The starting design was a 75-residue minibinder that laid its second helix along a largely hydrophobic face of its target, a RatA family toxin from a type II toxin-antitoxin system of Pseudomonadota. All structures and binding effects described here were computed, not measured.

Target sequence: MRSIRRQHRVPYTPEQMFDLVNNVDAYPDFLHWCRSSSVERISDTEVVATLKVGTGGIHRSFTTRNRLTRPDEITMELVAGPFDAFSGSWVFSAAADGGCTVELNLAFEVSAAPLEMLFASIFEEMVHTQVAAFVSRAHDIYASVPDD

Starting design: MPDRKIEILVDFIKEVTEEAKEDPEAFSKEDLLLFRFLLVIDFLENDDDDDESPDELRRYFRSKFEEFKRENRRQ

Predicted structure:
Amino acid sequence: MRSIRRQHRVPYTPEQMFDLVNNVDAYPDFLHWCRSSSVERISDTEVVATLKVGTGGIHRSFTTRNRLTRPDEITMELVAGPFDAFSGSWVFSAAADGGCTVELNLAFEVSAAPLEMLFASIFEEMVHTQVAAFVSRAHDIYASVPDD
Amino acid sequence: MPDRKIEILVDFIKEVTEEAKEDPEAFSKEDLLLFRFLLVIDFLENDDDDDESPDELRRYFRSKFEEFKRENRRQ
């Protein structure tokens, strides 16, 4: 089992960042890898999200079951996709100076060590770019609409 | 056998990474990263052909990268 963790500080509230990440329907608008998304709402605290990803004639769908503890946490477990095991979480923590620390955790398992090392390298870069993409989106949405 | 196919995949990923460095304006880093990710996923899901030779596997990977280049080349 390999795990990857990345965090970033933002000047927005945990509620704002939770709602941004949980708005899976908007992912194709700003995540270049996401061709389409769909969400099935099971309850106020559970959704099933399917993301379609593609390039180079390779197209895959990833379905996760997400459990929601607003505004603190979104956990994700792979329901359908290519990994032996894949899970993750987004954690949103209030910061002492009025912002939020946004953290992404991923854990995965594949059976072969050279392949696992390759995936770990790829995922570290992807986690960095994903956190950065959500931070950039937050700036686009929240910084341009002052409350007062 | 699985180790051999994995070595071919790993070597191919290195090859296209170096190829992209030779023409850094051709593709975004994000597009290449996505291609590498999806190629590995595709490999994991397409492992059932016992007759596949190393050359056939390399040609398959190359054909996917050539398709990626046609779809994502910056102008």
């Amino acid at each position: 089992m390999r795990s990857i963790r990345r965090q970033h500080r933002v000047p927005y509230t945990p509620e704002q960042m939770f709602d941004l990440v949980n708005n899976v329907d908007a992912y194709p608008d700003f995540l270049h890898w996401c061709r389409s998304s769909s969400v099935e709402r099971i309850s106020d605290t559970e959704v099933v999200a399917t993301l379609k990803v593609g390039t180079g004639g390779i197209h895959r769908s990833f379905t996760t079951r997400n459990r929601l503890t607003r505004p603190d946490e979104i956990t994700m477990e792979l329901v359908a996709g290519p990994f032996d095991a894949f899970s993750g979480s987004w954690v949103f923590s209030a910061a002492a100076d009025g912002g939020c620390t946004v953290e992404l955790n991923l854990a995965f398992e594949v059976s072969a060590a050279p392949l696992e090392m390759l995936f770990a390298s790829i995922f570290e870069e992807m986690v960095h770019t994903q956190v950065a993409a959500f931070v950039s989106r937050a700036h686009d949405i929240y910084a341009s609409v002052p409350d007062d | 056998m699985p180790d051999r196919k994995i070595e071919i995949l790993v070597d191919f990923i290195k090859e296209v990474t170096e190829e992209a460095k030779e023409d850094p304006e051709a593709f975004s880093k994000e597009d290449l990263l996505l291609f590498r990710f999806l190629l590995v996923i595709d490999f994991l899901e397409n492992d059932d052909d016992d007759d596949e030779s190393p050359d056939e596997l390399r040609r398959y990977f190359r054909s996917k990268f050539e398709e990626f280049k046609r779809e994502n080349r910056r102008q």

On helix 2, binder F37 and I41 sat among target phenylalanines, flanked by salt bridges to target E125 and R60. Helix 1 covered target P114, L115 and L118, while helix 3 ran beside target T55 to I58.

## Mutant 1: L34→T

Binder L34, on helix 2, lay against target W33, V53 and T55. Introducing L34→T improved predicted binding, and this mutant became the template, the best design so far and the basis for further mutation. Threonine kept only the W33 contact, while binder E67 and E71 gained hydrogen bonds to target G57 and T55. A smaller side chain may have let helix 3 settle closer.

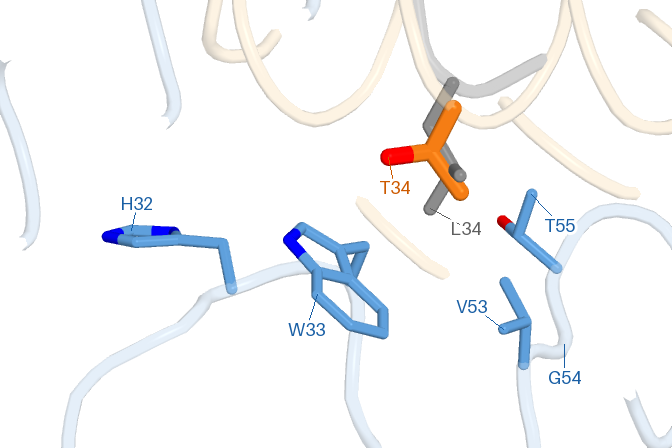
L34→T beside target W33, V53 and T55, with the old side chain gray, the new one orange and target residues blue. Throughout, dashed lines are the polar contacts of just the one model drawn; some don't hold up in repeat predictions, and the text doesn't count them.

## Mutant 2: V40→F

Binder V40, on helix 2, touched target L118 and F119. Benchmarked against the template, the V40→F variant ranked lower for predicted binding and was dropped. The ring additionally reached target L115, but binder F37 lost target I122 and F123, suggesting that the bulk displaced a neighbour.

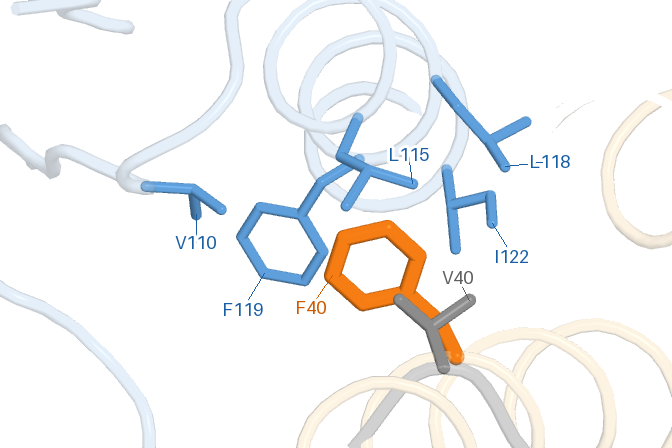
V40→F with target L115, L118, F119 and I122.

## Mutant 3: I41→V

Binder I41 rested among target R60, F62, P82, F83 and F119. I41→V left the modelled hold on the target as it was, and was not retained. Valine gave up only F83, so isoleucine's extra carbon appeared dispensable.

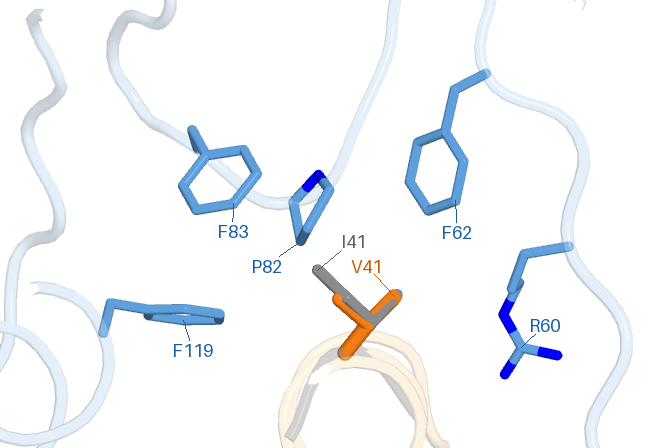
I41→V among target R60, F62, P82, F83 and F119.

## Mutant 4: R36→Y

Binder R36, on helix 2, touched target I122 and formed a salt bridge with E125. The computed outcome of R36→Y was flat for binding, and the template stood. Tyrosine kept I122 without the bridge, but binder K29 now paired with target E125, possibly compensating.

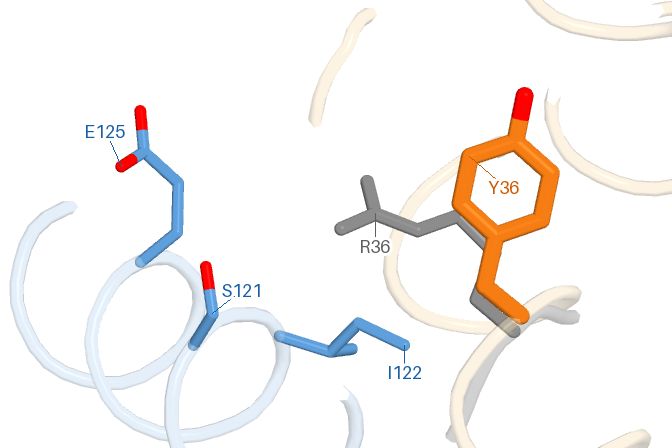
R36→Y beside target S121, I122 and E125.

## Mutant 5: N72→H

Binder N72, on helix 3, was hydrogen-bonded to target T55. Introducing N72→H produced no shift in predicted binding, so asparagine stayed. Histidine preserved the bond and added packing against T55, apparently of little value.

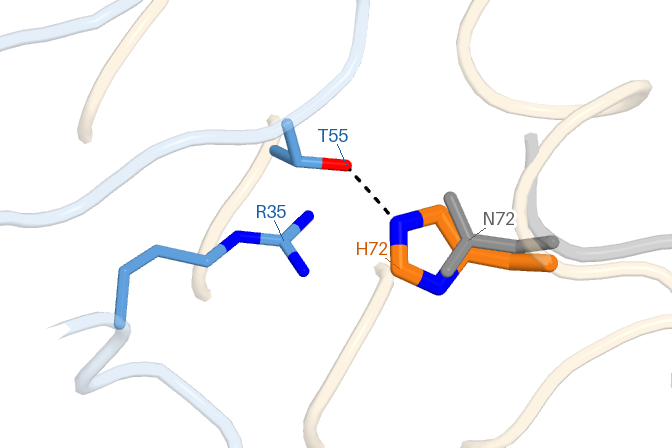
N72→H near target R35 and T55.

## Mutant 6: D42→Q

Binder D42, on helix 2, contacted target I58 and paired its charge with R60. The D42→Q variant ranked level with the template for predicted binding and was set aside. Glutamine lost the salt bridge and only grazed I58. Either the bridge mattered little, or new hydrogen bonds from binder D31 to target H32 and T55 offset its loss.

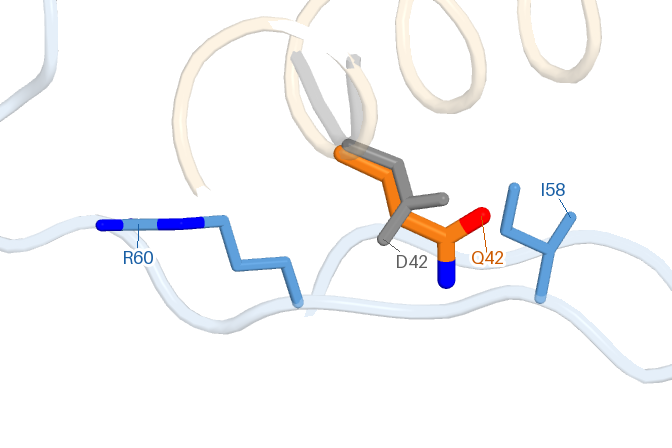
D42→Q with target I58 and R60.

## Mutant 7: E67→D

Binder E67, on helix 3, touched target G56 and hydrogen-bonded to the G57 backbone. E67→D left the predicted grip unchanged and was not adopted. The shorter acid retained G56 but lost the bond, which therefore probably contributed little.

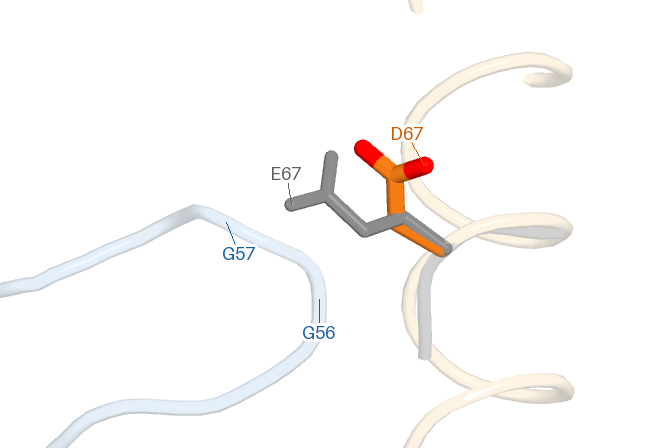
E67→D beside target G56 and G57.

## Mutant 8: T34→Q, L38→F and E71→T

On helix 2, binder T34 touched target W33, and binder L38 met target V53, G54, I58, R60 and F62. On helix 3, E71 hydrogen-bonded to target T55 and G56. Computed against the template, T34→Q, L38→F and E71→T together were negative for binding and were discarded.

Q34 added target M126, F38 exchanged target R60 and F62 for W33 and T55, and T71 lost both bonds. Binder F37 also parted from target F62. Poorer packing around F62 was a plausible cause, although no single mutation could be blamed.

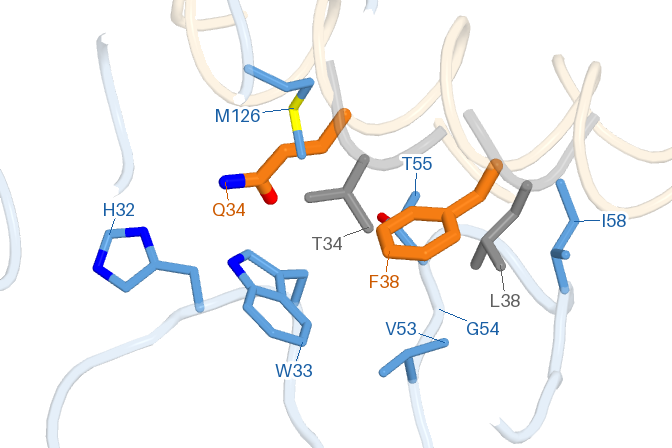
L38→F and T34→Q with target W33, V53, T55, I58 and M126.

## Mutant 9: L33→K, F35→L and E67→L

Binder L33, on helix 2, lay against target I122, E125 and M126, while binder F35 touched target T55 and binder E67 engaged target G56 and G57. Introducing L33→K, F35→L and E67→L brought a decline in predicted binding, and none was kept.

K33 traded its packing for a hydrogen bond to target T129. L35 and L67 retained target T55 and G56, respectively, but the G57 bond disappeared. Since mutant 7 had tolerated losing that bond, a charge on the hydrophobic patch seemed the likelier cause, though it was not tested alone.

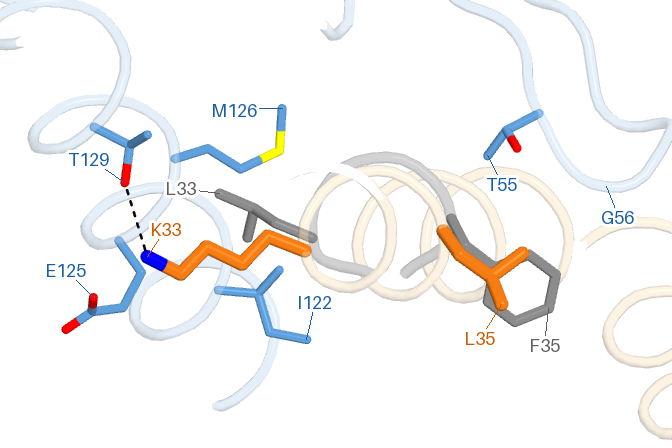
L33→K and F35→L with target T55, I122, E125, M126 and T129.

## Mutant 10: E71→R

Binder E71 leaned on target T55 and hydrogen-bonded to it and to the G56 backbone. E71→R tightened the modelled hold and entered the template. Arginine merely rested on G56, so its own contacts did not explain the gain. Binder D31 acquired hydrogen bonds to target H32 and T55, suggesting an indirect effect, although the same bonds had accompanied no gain in mutant 6.

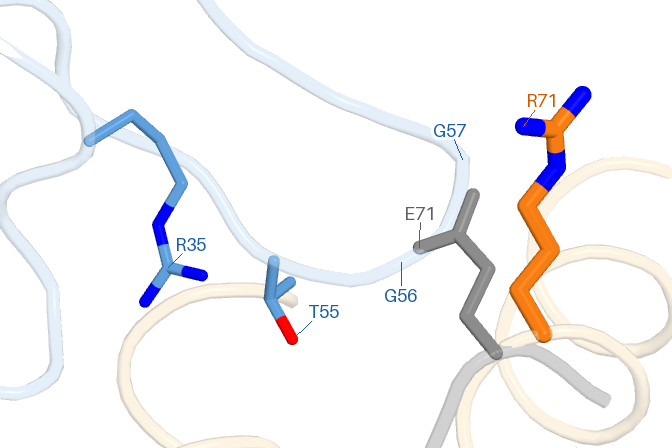
E71→R near target R35, T55, G56 and G57.

## Mutant 11: V10→I

Binder V10, on helix 1, scarcely reached target P114 and L118. Against the new template, V10→I was computed to be neutral for binding, and valine remained. Isoleucine made firmer contact with P114, perhaps too peripheral to matter.

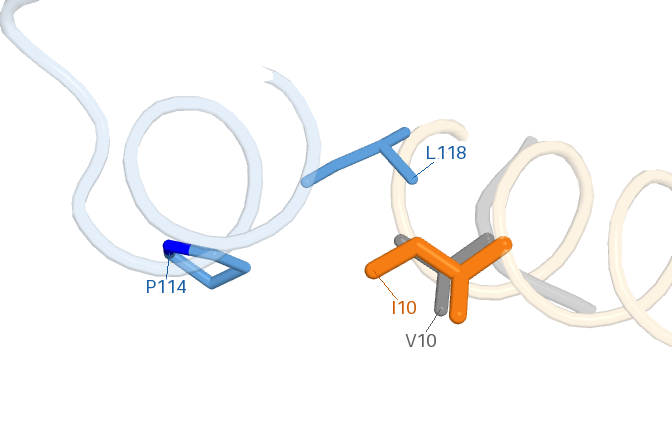
V10→I beside target P114 and L118.

## Mutant 12: F37→L

Binder F37 nestled among target F62, F119, I122, F123 and M126. Introducing F37→L caused a large decline in predicted binding, and the mutation was rejected. Leucine kept all these partners except F62, and binder D31 lost target H32. The pocket probably needed a full aromatic ring to fill it and span from the target's helix to its strand.

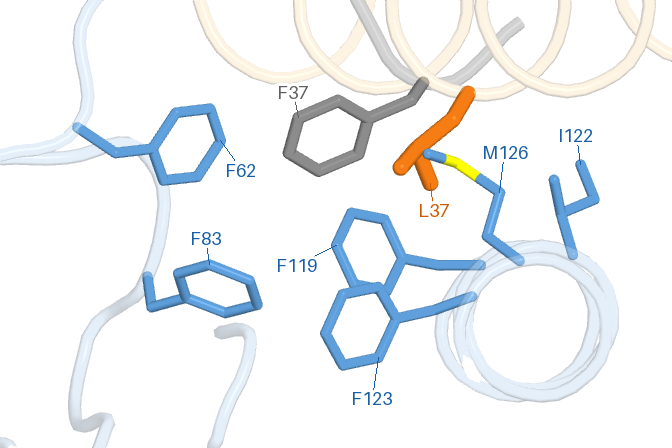
F37→L among target F62, F119, I122, F123 and M126.

## Mutant 13: I41→V

In the template now carrying R71, binder I41 still touched target R60, F62, P82, F83 and F119. The I41→V variant ranked equally for predicted binding and was not carried forward. Valine lost R60 and F83, implying that the remaining nonpolar contacts sufficed.

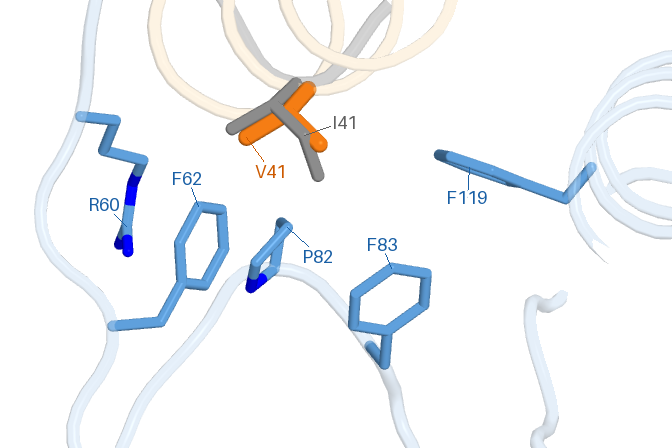
I41→V with target R60, F62, P82, F83 and F119.

## Mutant 14: N72→V

Binder N72 by now only brushed target T55 and G56. N72→V left the expected hold as it was, and the template was unchanged. Valine was similarly detached, suggesting, as histidine had, a permissive position.

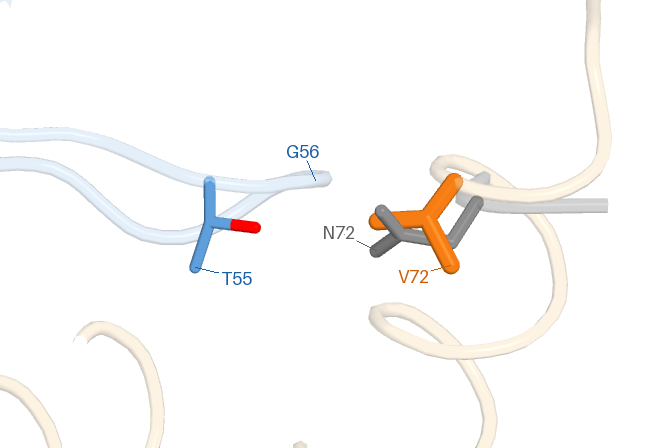
N72→V near target T55 and G56.

## Mutant 15: V40→A, I41→V and D47→L

Binder V40 touched target L118 and F119, binder I41 occupied its site beside target F83, and D47, in a binder loop, had no lasting target contact. The computed outcome of V40→A, I41→V and D47→L was positive for binding, and all three joined the template.

A40 kept only target F119, V41 released target F83, and L47 remained unengaged. Binder R36, F43 and L44, however, gained target I122, L115 and F83, respectively. Smaller side chains may have let helix 2 seat more closely, consistent with the cost of V40→F. I41→V alone had been neutral, but the individual contributions here could not be separated.

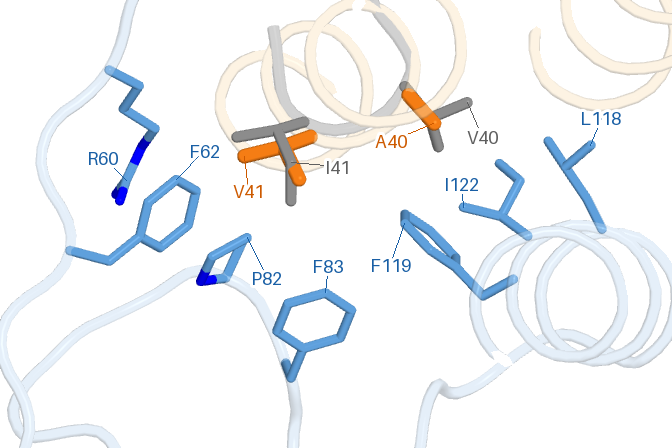
I41→V and V40→A with target F62, P82, F83, L118 and F119.

## Mutant 16: L33→I

Binder L33 still contacted target I122, E125 and M126. Introducing L33→I gave no shift in predicted binding, and leucine stayed. Isoleucine lost I122 but held the other two, apparently preserving enough nonpolar packing.

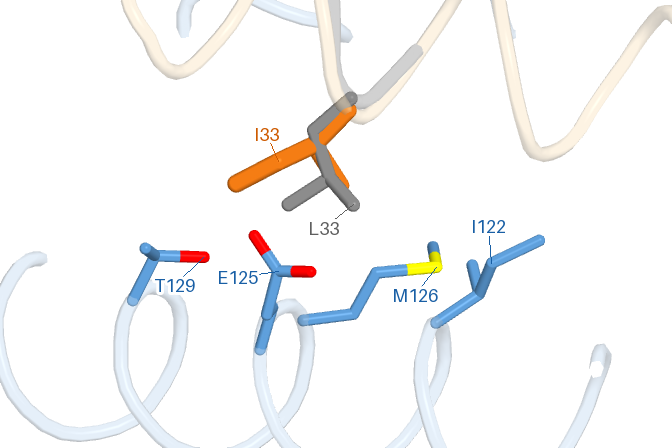
L33→I beside target I122, E125, M126 and T129.

## The resulting design

The best design was mutant 15, carrying L34→T, V40→A, I41→V, D47→L and E71→R. Its predicted binding was far better than that of the start, and its interface was modelled with confidence.

Final design: MPDRKIEILVDFIKEVTEEAKEDPEAFSKEDLLTFRFLLAVDFLENLDDDDESPDELRRYFRSKFEEFKRRNRRQ

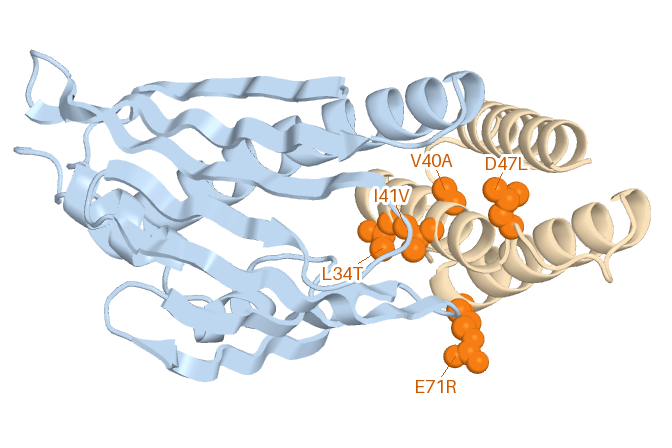
The final complex, with the target pale blue, the binder pale orange and side chains that differ from the start as orange spheres.

The predictions favored an interface carried by binder helix 2, with phenylalanine at 37 reaching from target F119 and F123 to F62. Around it, they preferred compact side chains: threonine at 34 and, as part of a combination, alanine at 40 with valine at 41. Leucine or isoleucine suited position 33, and leucines at 38 and 44 extended the hydrophobic surface. On helix 3, arginine was preferred to glutamate at 71, whereas the single substitutions tried at binder 10, 36, 42, 67 and 72 made little difference.

The predictions most clearly disfavored replacing the ring at 37 with leucine, followed by adding bulk at 40. Lysine at 33 and phenylalanine at 38 also looked best avoided, although each appeared only alongside other mutations.